Biochemist: The target is a carrier domain-containing protein from Nitrospina sp.

Target sequence: MSNVEIDREKIVSELIHFFQTEFPNPGIELTRTSDLPSLFLIDSLRVLTTVIHLEQQFGISLVESDINADIFQNIESLTNFVLTKLSTT

Starting binder: NKLSYKERYREMRKKYKGDPKKYKKFIEELMLEIAAEYVAIRKELEEEEEEEEEEDSEEAEKKREEKMENLVREANSLDKEVEKDFEEDQKALQ

Structural biologist: All structures and binding effects here are computed, with no binder made or measured.

Biochemist: What does Ala35Met/Tyr38Leu/Val39Asn/Ala75Tyr do to the binder?

Structural biologist: On its second helix, Ala35, Tyr38 and Val39 cover target Val47, Leu48, Val63 and Ile67; third-helix Ala75 grazes target Ser44. The mutant is predicted to bind far worse and has no reliable placement. Crowding at the alanine sites or burying polar asparagine could be responsible.

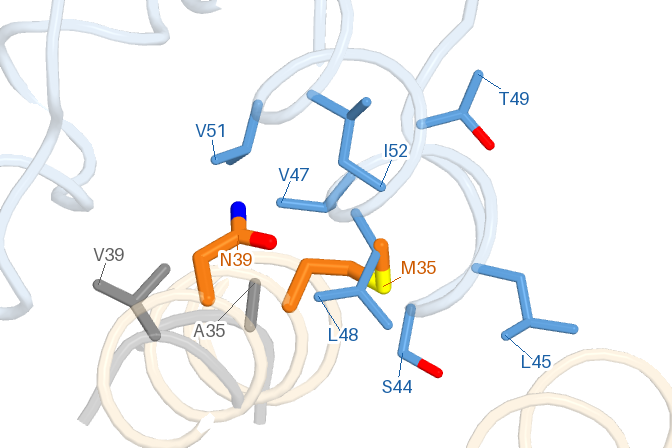
Val39Asn and Ala35Met overlaid on the starting pose near target Val47, Leu48 and Val51, with old side chains gray, new ones orange and target residues blue. In every panel, a dashed line is a polar contact in that particular model; the description keeps to bonds found in a majority of the models.

Biochemist: And Glu28Trp/Lys43Gln?

Structural biologist: Glu28 touches target Pro37, near like-charged Asp35; Lys43 has no lasting contact. The pair is computed to be favorable and becomes the current lead. Trp28 meets target Leu36, Pro37 and Ile42, plausibly replacing repulsion with hydrophobic contact, while Gln43 brushes Val63.

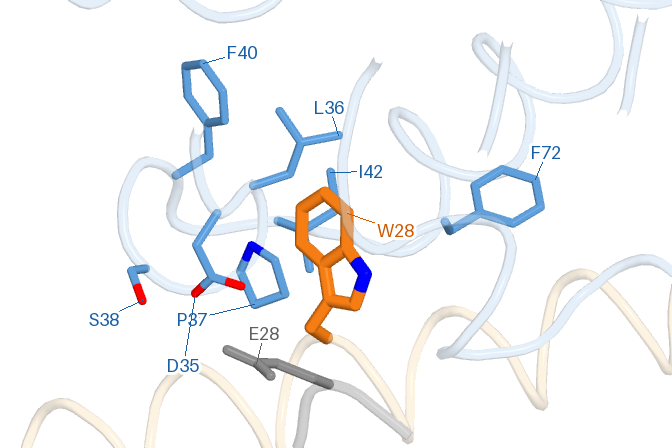
Glu28Trp beside target Asp35, Leu36, Pro37 and Ile42.

Biochemist: What about Met31Gln/Tyr38Leu/Ala60Gly/Asp79Asn?

Structural biologist: Met31 lies against target residues 42–44, Tyr38 against Leu48, and Ala60 against nothing. Asp79 hydrogen-bonds to target Ser44 and Leu45 but neighbors acidic Asp43. Predicted to bind better, this becomes the current lead. Gln31 hydrogen-bonds to target Ser44's side chain and backbone, and Leu38 keeps its partner. Asn79 loses the hydrogen bonds but also the repulsion. The credit can't be divided.

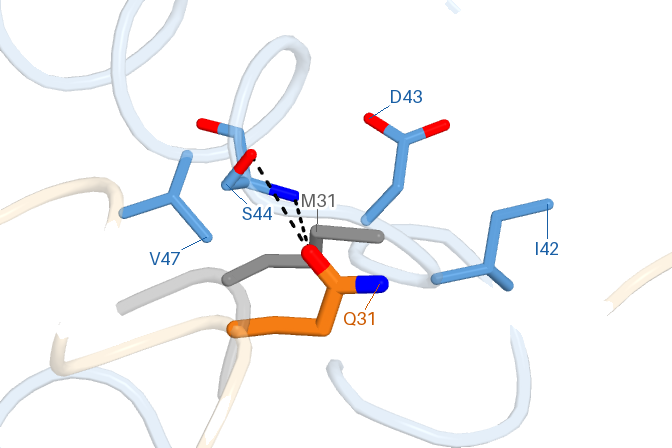
Met31Gln beside target Asp43 and Ser44.

Biochemist: How does Gln31Leu/Ala35Glu/Val39Leu fare?

Structural biologist: Gln31 bonds to target Ser44, Ala35 touches Ser44 and Val47, and Val39 meets Val51, Val63 and Ile67. The computed effect is strongly unfavorable, leaving no dependable pose. Leucine cannot make glutamine's hydrogen bonds, and glutamate probably buries a charge.

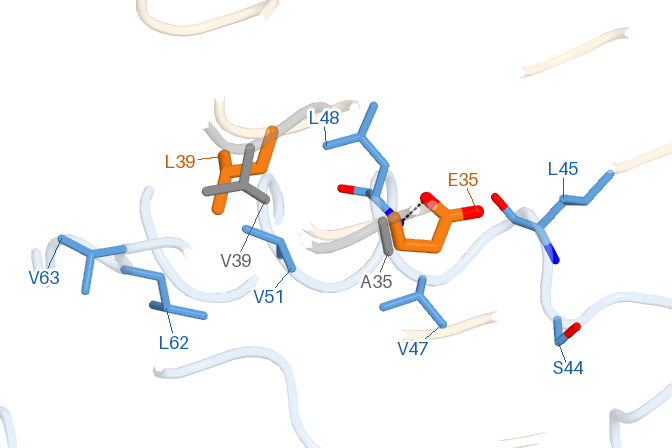
Val39Leu and Ala35Glu near target Val47, Val51 and Val63.

Biochemist: And Val39Glu/Ala75Phe?

Structural biologist: Val39 occupies that hydrophobic patch, and Ala75 touches target Leu45. This mutant is predicted to bind much worse, with its placement uncertain. The patch may reject a carboxylate, or phenylalanine may lack room.

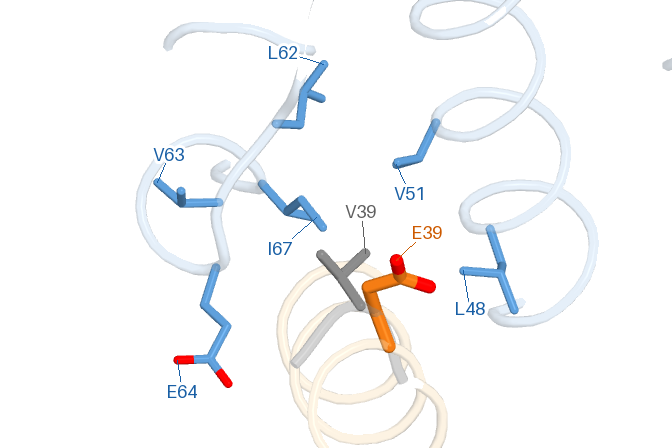
Val39Glu near target Val51, Val63 and Ile67.

Biochemist: What of Lys24Leu/Ile34Leu/Asn76Ile/Asn79Gln?

Structural biologist: Lys24 has no steady partner here. Ile34 touches target Ser44, Asn76 grazes Leu45, and Asn79 meets Asp43. Predicted binding is essentially unchanged, so the current lead stays. Ile76 rests more firmly on target Leu45, while Leu34 and Gln79 keep their partners, suggesting tolerance for conservative swaps.

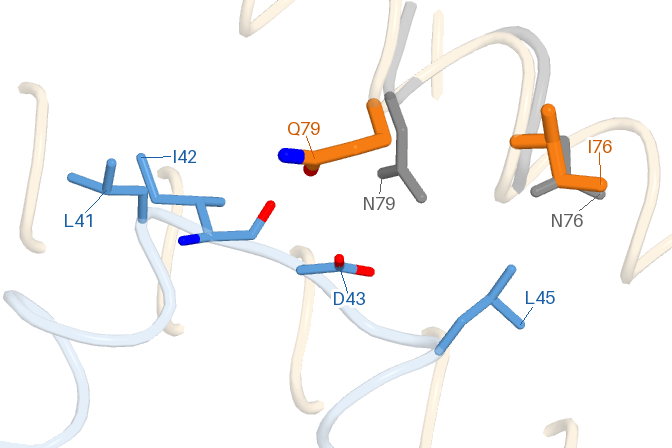
Asn79Gln and Asn76Ile beside target Asp43 and Leu45.

Biochemist: And Lys24Leu/Asn79Arg?

Structural biologist: Of these, only Asn79 contacts the target, at Asp43. The pair is computed to be unfavorable, although Arg79 forms a salt bridge there. Binder Val39 loses target Val51, so accommodating arginine may shift the interface.

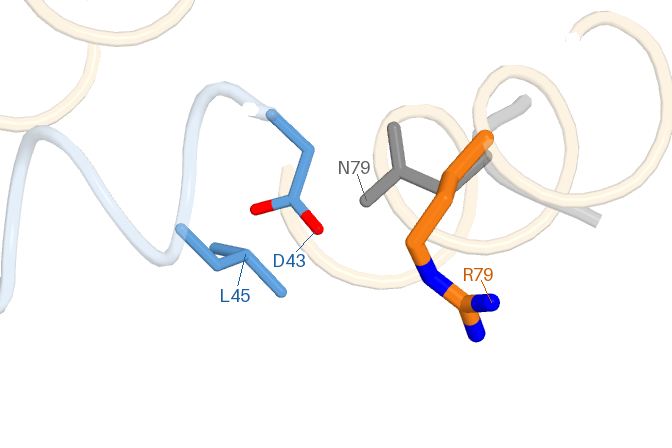
Asn79Arg beside target Asp43 and Leu45.

Biochemist: What does Glu11Ala/Trp28Phe/Asn70Asp do?

Structural biologist: Glu11 and Asn70 are outside the interface; Trp28 now spans target Pro37, Leu41, Val47 and Phe72. Here the binder is predicted to bind worse. Phe28 gains target Ala69 but loses Leu41 and Val47. The smaller ring might matter, as might the other mutations.

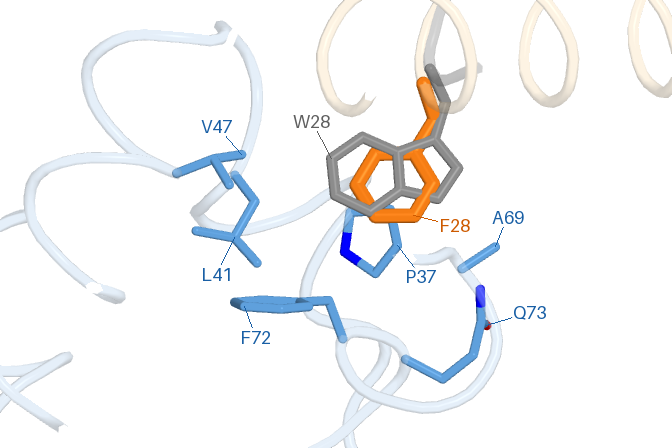
Trp28Phe among target Pro37, Leu41, Val47 and Phe72.

Biochemist: How about Lys24Met/Gln31Ile/Leu32Asn/Ala36Asn?

Structural biologist: Lys24 is free and Gln31 bonds to target Ser44. Leu32 contacts target Val47, Asn68 and Ala69, and Ala36 touches Ile67. The set is computed to be highly unfavorable, with no trustworthy pose. It likely mismatches polarity both ways, removing hydrogen bonds while putting amides against hydrophobic surface.

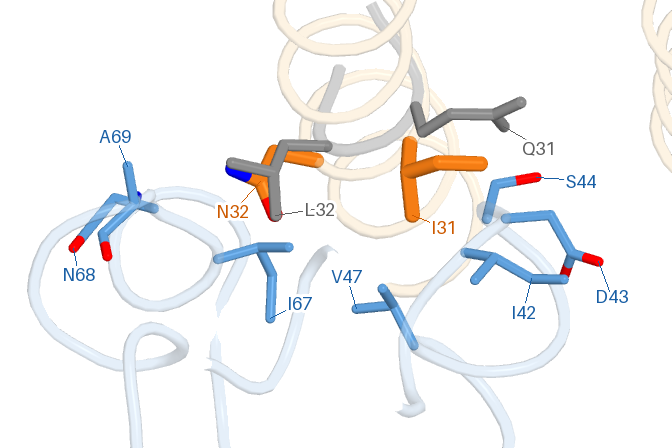
Gln31Ile and Leu32Asn overlaid on the current lead's pose near target Ser44, Val47 and Ala69.

Biochemist: And Gln31Ala/Leu32Ser/Ile34Lys/Arg42Leu?

Structural biologist: Besides those contacts of Gln31 and Leu32, Ile34 touches target Ser44 and Arg42 pairs with Glu55. It is predicted to bind far worse and cannot be placed reliably. Losing hydrogen bonds, hydrophobic bulk and a salt bridge together is probably too much.

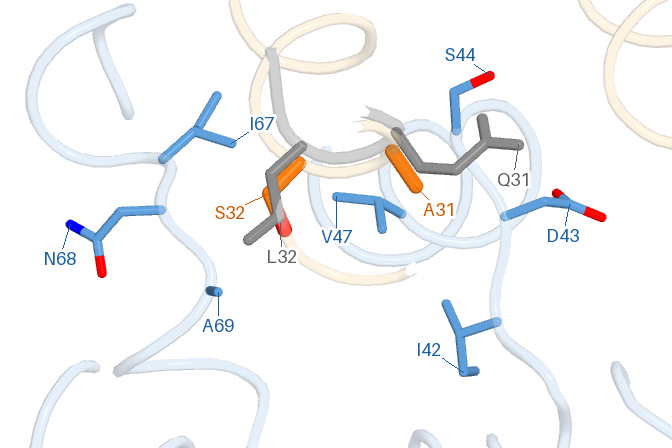
Leu32Ser and Gln31Ala near target Ser44, Val47 and Ala69.

Biochemist: What about Ala36Asp/Leu38Phe?

Structural biologist: Ala36 sits against target Ile67, Leu38 against Leu48. The computed effect is sharply unfavorable. Asp36 hydrogen-bonds to the backbone of target Ser65 and Ile67, and Phe38 adds Leu45, but contacts with Leu41 and Val51 disappear. Burying aspartate beside target Glu64 may outweigh the gains.

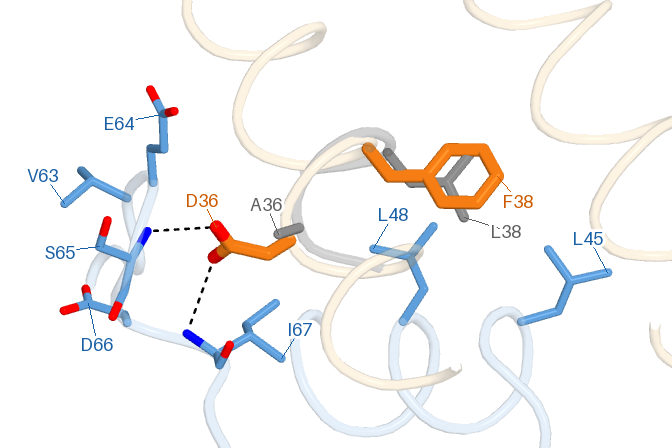
Ala36Asp and Leu38Phe near target Leu48, Glu64 and Ile67.

Biochemist: And Ile34Lys/Asn79His?

Structural biologist: Ile34 meets target Ser44, and Asn79 meets Asp43. This pair is predicted to bind worse. Both contacts persist and His79 adds target Ile42, but binder Gln31 loses its hydrogen bond to the serine's side chain, a possible cause.

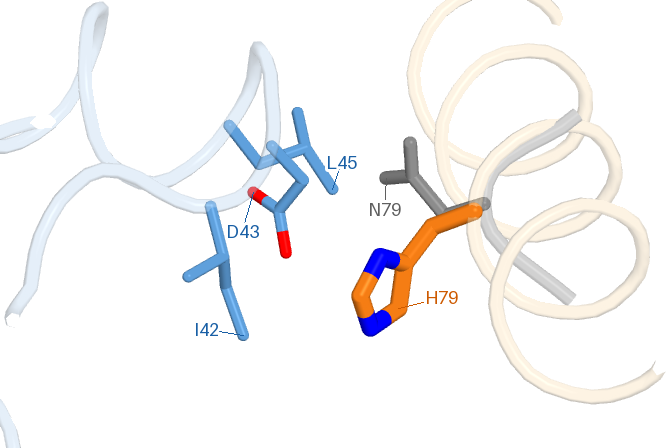
Asn79His beside target Ile42 and Asp43.

Biochemist: What happens with Trp28Glu/Gln43Arg/Glu66Lys?

Structural biologist: Trp28 covers its patch around target Pro37, Gln43 skims Leu62, and Glu66 touches nothing. Computed binding hardly moves, and the current lead stands. Glu28 again neighbors target Asp35, while binder Gln31 gains a backbone hydrogen bond to target Ile42. That may compensate; evidently tryptophan isn't essential.

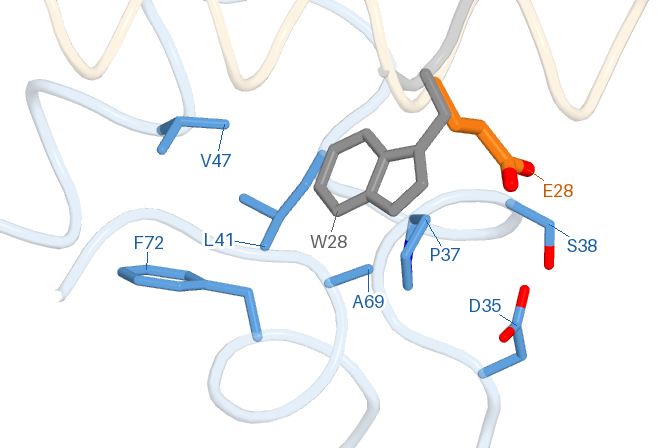
Trp28Glu near target Asp35 and Pro37.

Biochemist: And Trp28Phe/Ala40Gly/Gln43Arg/Glu53Gly?

Structural biologist: Trp28 and Gln43 start as before, Ala40 touches target Glu64, and Glu53 is in a loop without target contact. The mutant is predicted to bind about equally well and isn't kept. Phe28 and Gly40 make less contact, perhaps offset by Arg43 pairing with target Glu55 and hydrogen-bonding to Leu62's backbone.

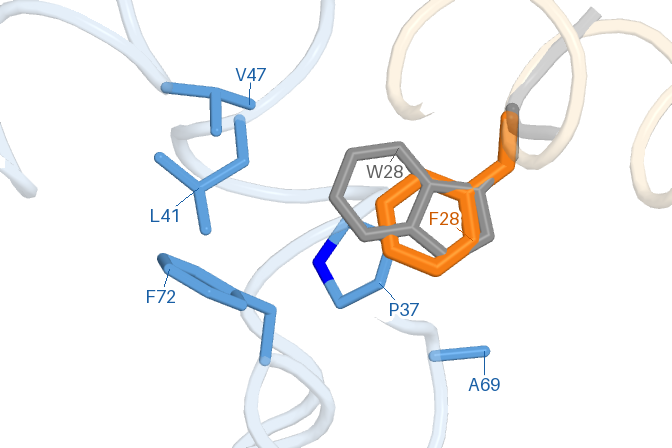
Trp28Phe near target Pro37, Ala69 and Phe72.

Biochemist: How does Trp28His/Gln31Arg/Val39Phe/Gln43Lys do?

Structural biologist: These replace contacts around target Pro37, Ser44, Val51 and Leu62, respectively. The combination is computed to be neutral, so the current lead remains. His28 covers less, Arg31 hydrogen-bonds to target Ile42's backbone, and Lys43 takes over target Glu55 from binder Arg42. Phe39 extends to target Leu48 and Leu62, so that site apparently accepts hydrophobic bulk.

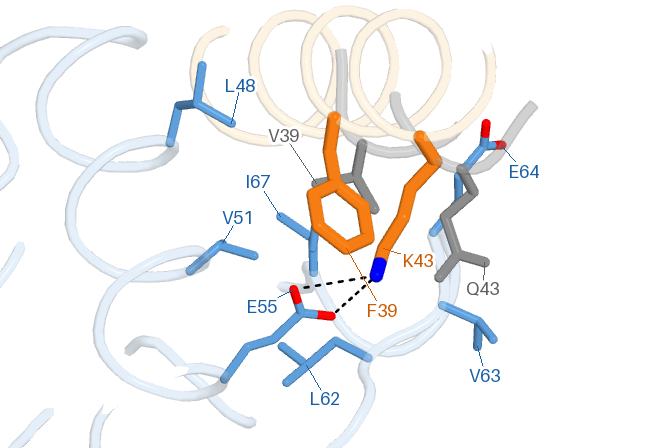
Val39Phe and Gln43Lys near target Val51, Glu55 and Leu62.

Biochemist: And Leu32Phe/Ala40Leu/Ala75Pro?

Structural biologist: Leu32 touches target Val47, Asn68 and Ala69; Ala40 touches Glu64, and Ala75 Leu45. Together they are computed to be very unfavorable. Phe32 adds target Ile67 and Phe72, but binder Trp28 loses target Leu41 and Val47. Proline may also distort the third helix.

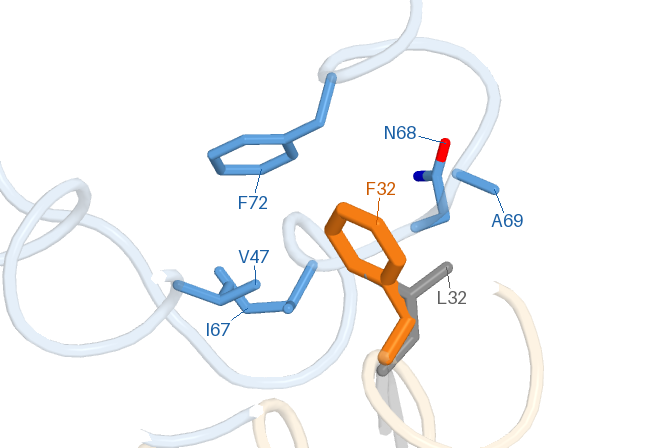
Leu32Phe among target Val47, Ile67, Ala69 and Phe72.

Biochemist: What about Asn1Ser/Ile27Leu/Asn76Glu?

Structural biologist: Asn1 and Ile27 lack steady contacts, and Asn76 grazes target Leu45. This mutant is predicted to bind better and becomes the current lead. Leu27 reaches target Ile42, Glu76 rests against Leu45, and binder Lys24 hydrogen-bonds to target Ser38. A broader interface edge is the likely benefit, though no mutation is isolated.

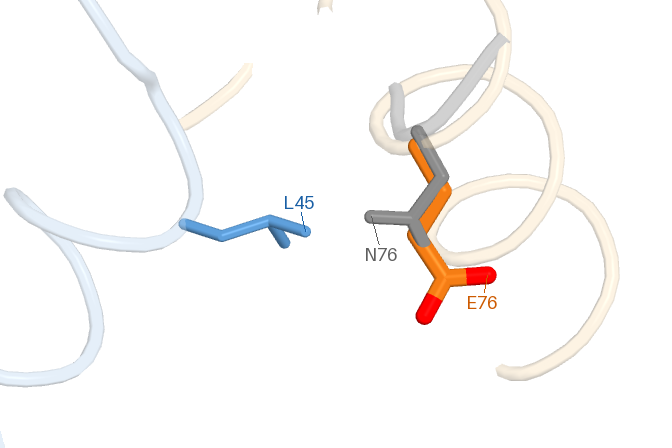
Asn76Glu beside target Leu45.

Biochemist: Which design is best overall?

Structural biologist: That one, combining Glu28Trp/Lys43Gln, Met31Gln/Tyr38Leu/Ala60Gly/Asp79Asn and Asn1Ser/Ile27Leu/Asn76Glu. It is predicted to bind far better than the starting binder, with a confidently modelled interface.

Final binder: SKLSYKERYREMRKKYKGDPKKYKKFLWELQLEIAAELVAIRQELEEEEEEEEEEDSEEGEKKREEKMENLVREAESLNKEVEKDFEEDQKALQ

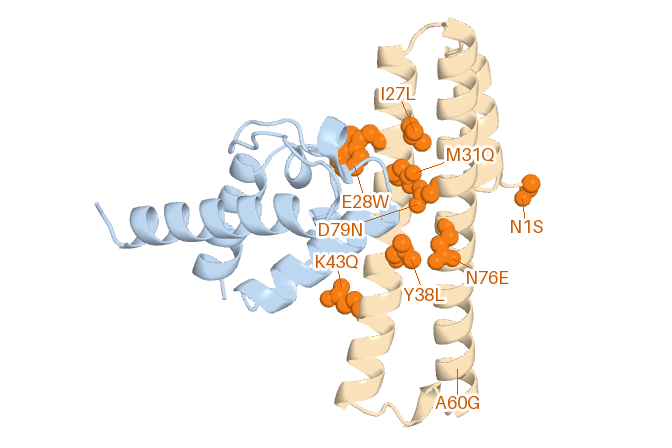
The final complex, with the target pale blue, the binder pale orange and side chains that differ from the start as orange spheres.

Biochemist: So what does this target want?

Structural biologist: The predictions favor a second helix with a hydrophobic face: Leu27 on target Ile42, Leu32 by Ile67 and Ala69, Leu38 on Leu48, and Val39 among Val51, Val63 and Ile67. Tryptophan suits binder position 28, by target Pro37 and Phe72, but is replaceable. Around these, they favor a hydrogen-bonding side chain at 31 for target Ser44, a positive charge at 42 or 43 for Glu55, and a neutral amide at 79 for Asp43.

They favor keeping alanine at binder positions 35, 36 and 75, and avoiding polar residues at 32 and 39 or arginine and histidine at 79. Each preference rests on combined mutations, and extra contacts alone don't ensure better predicted binding.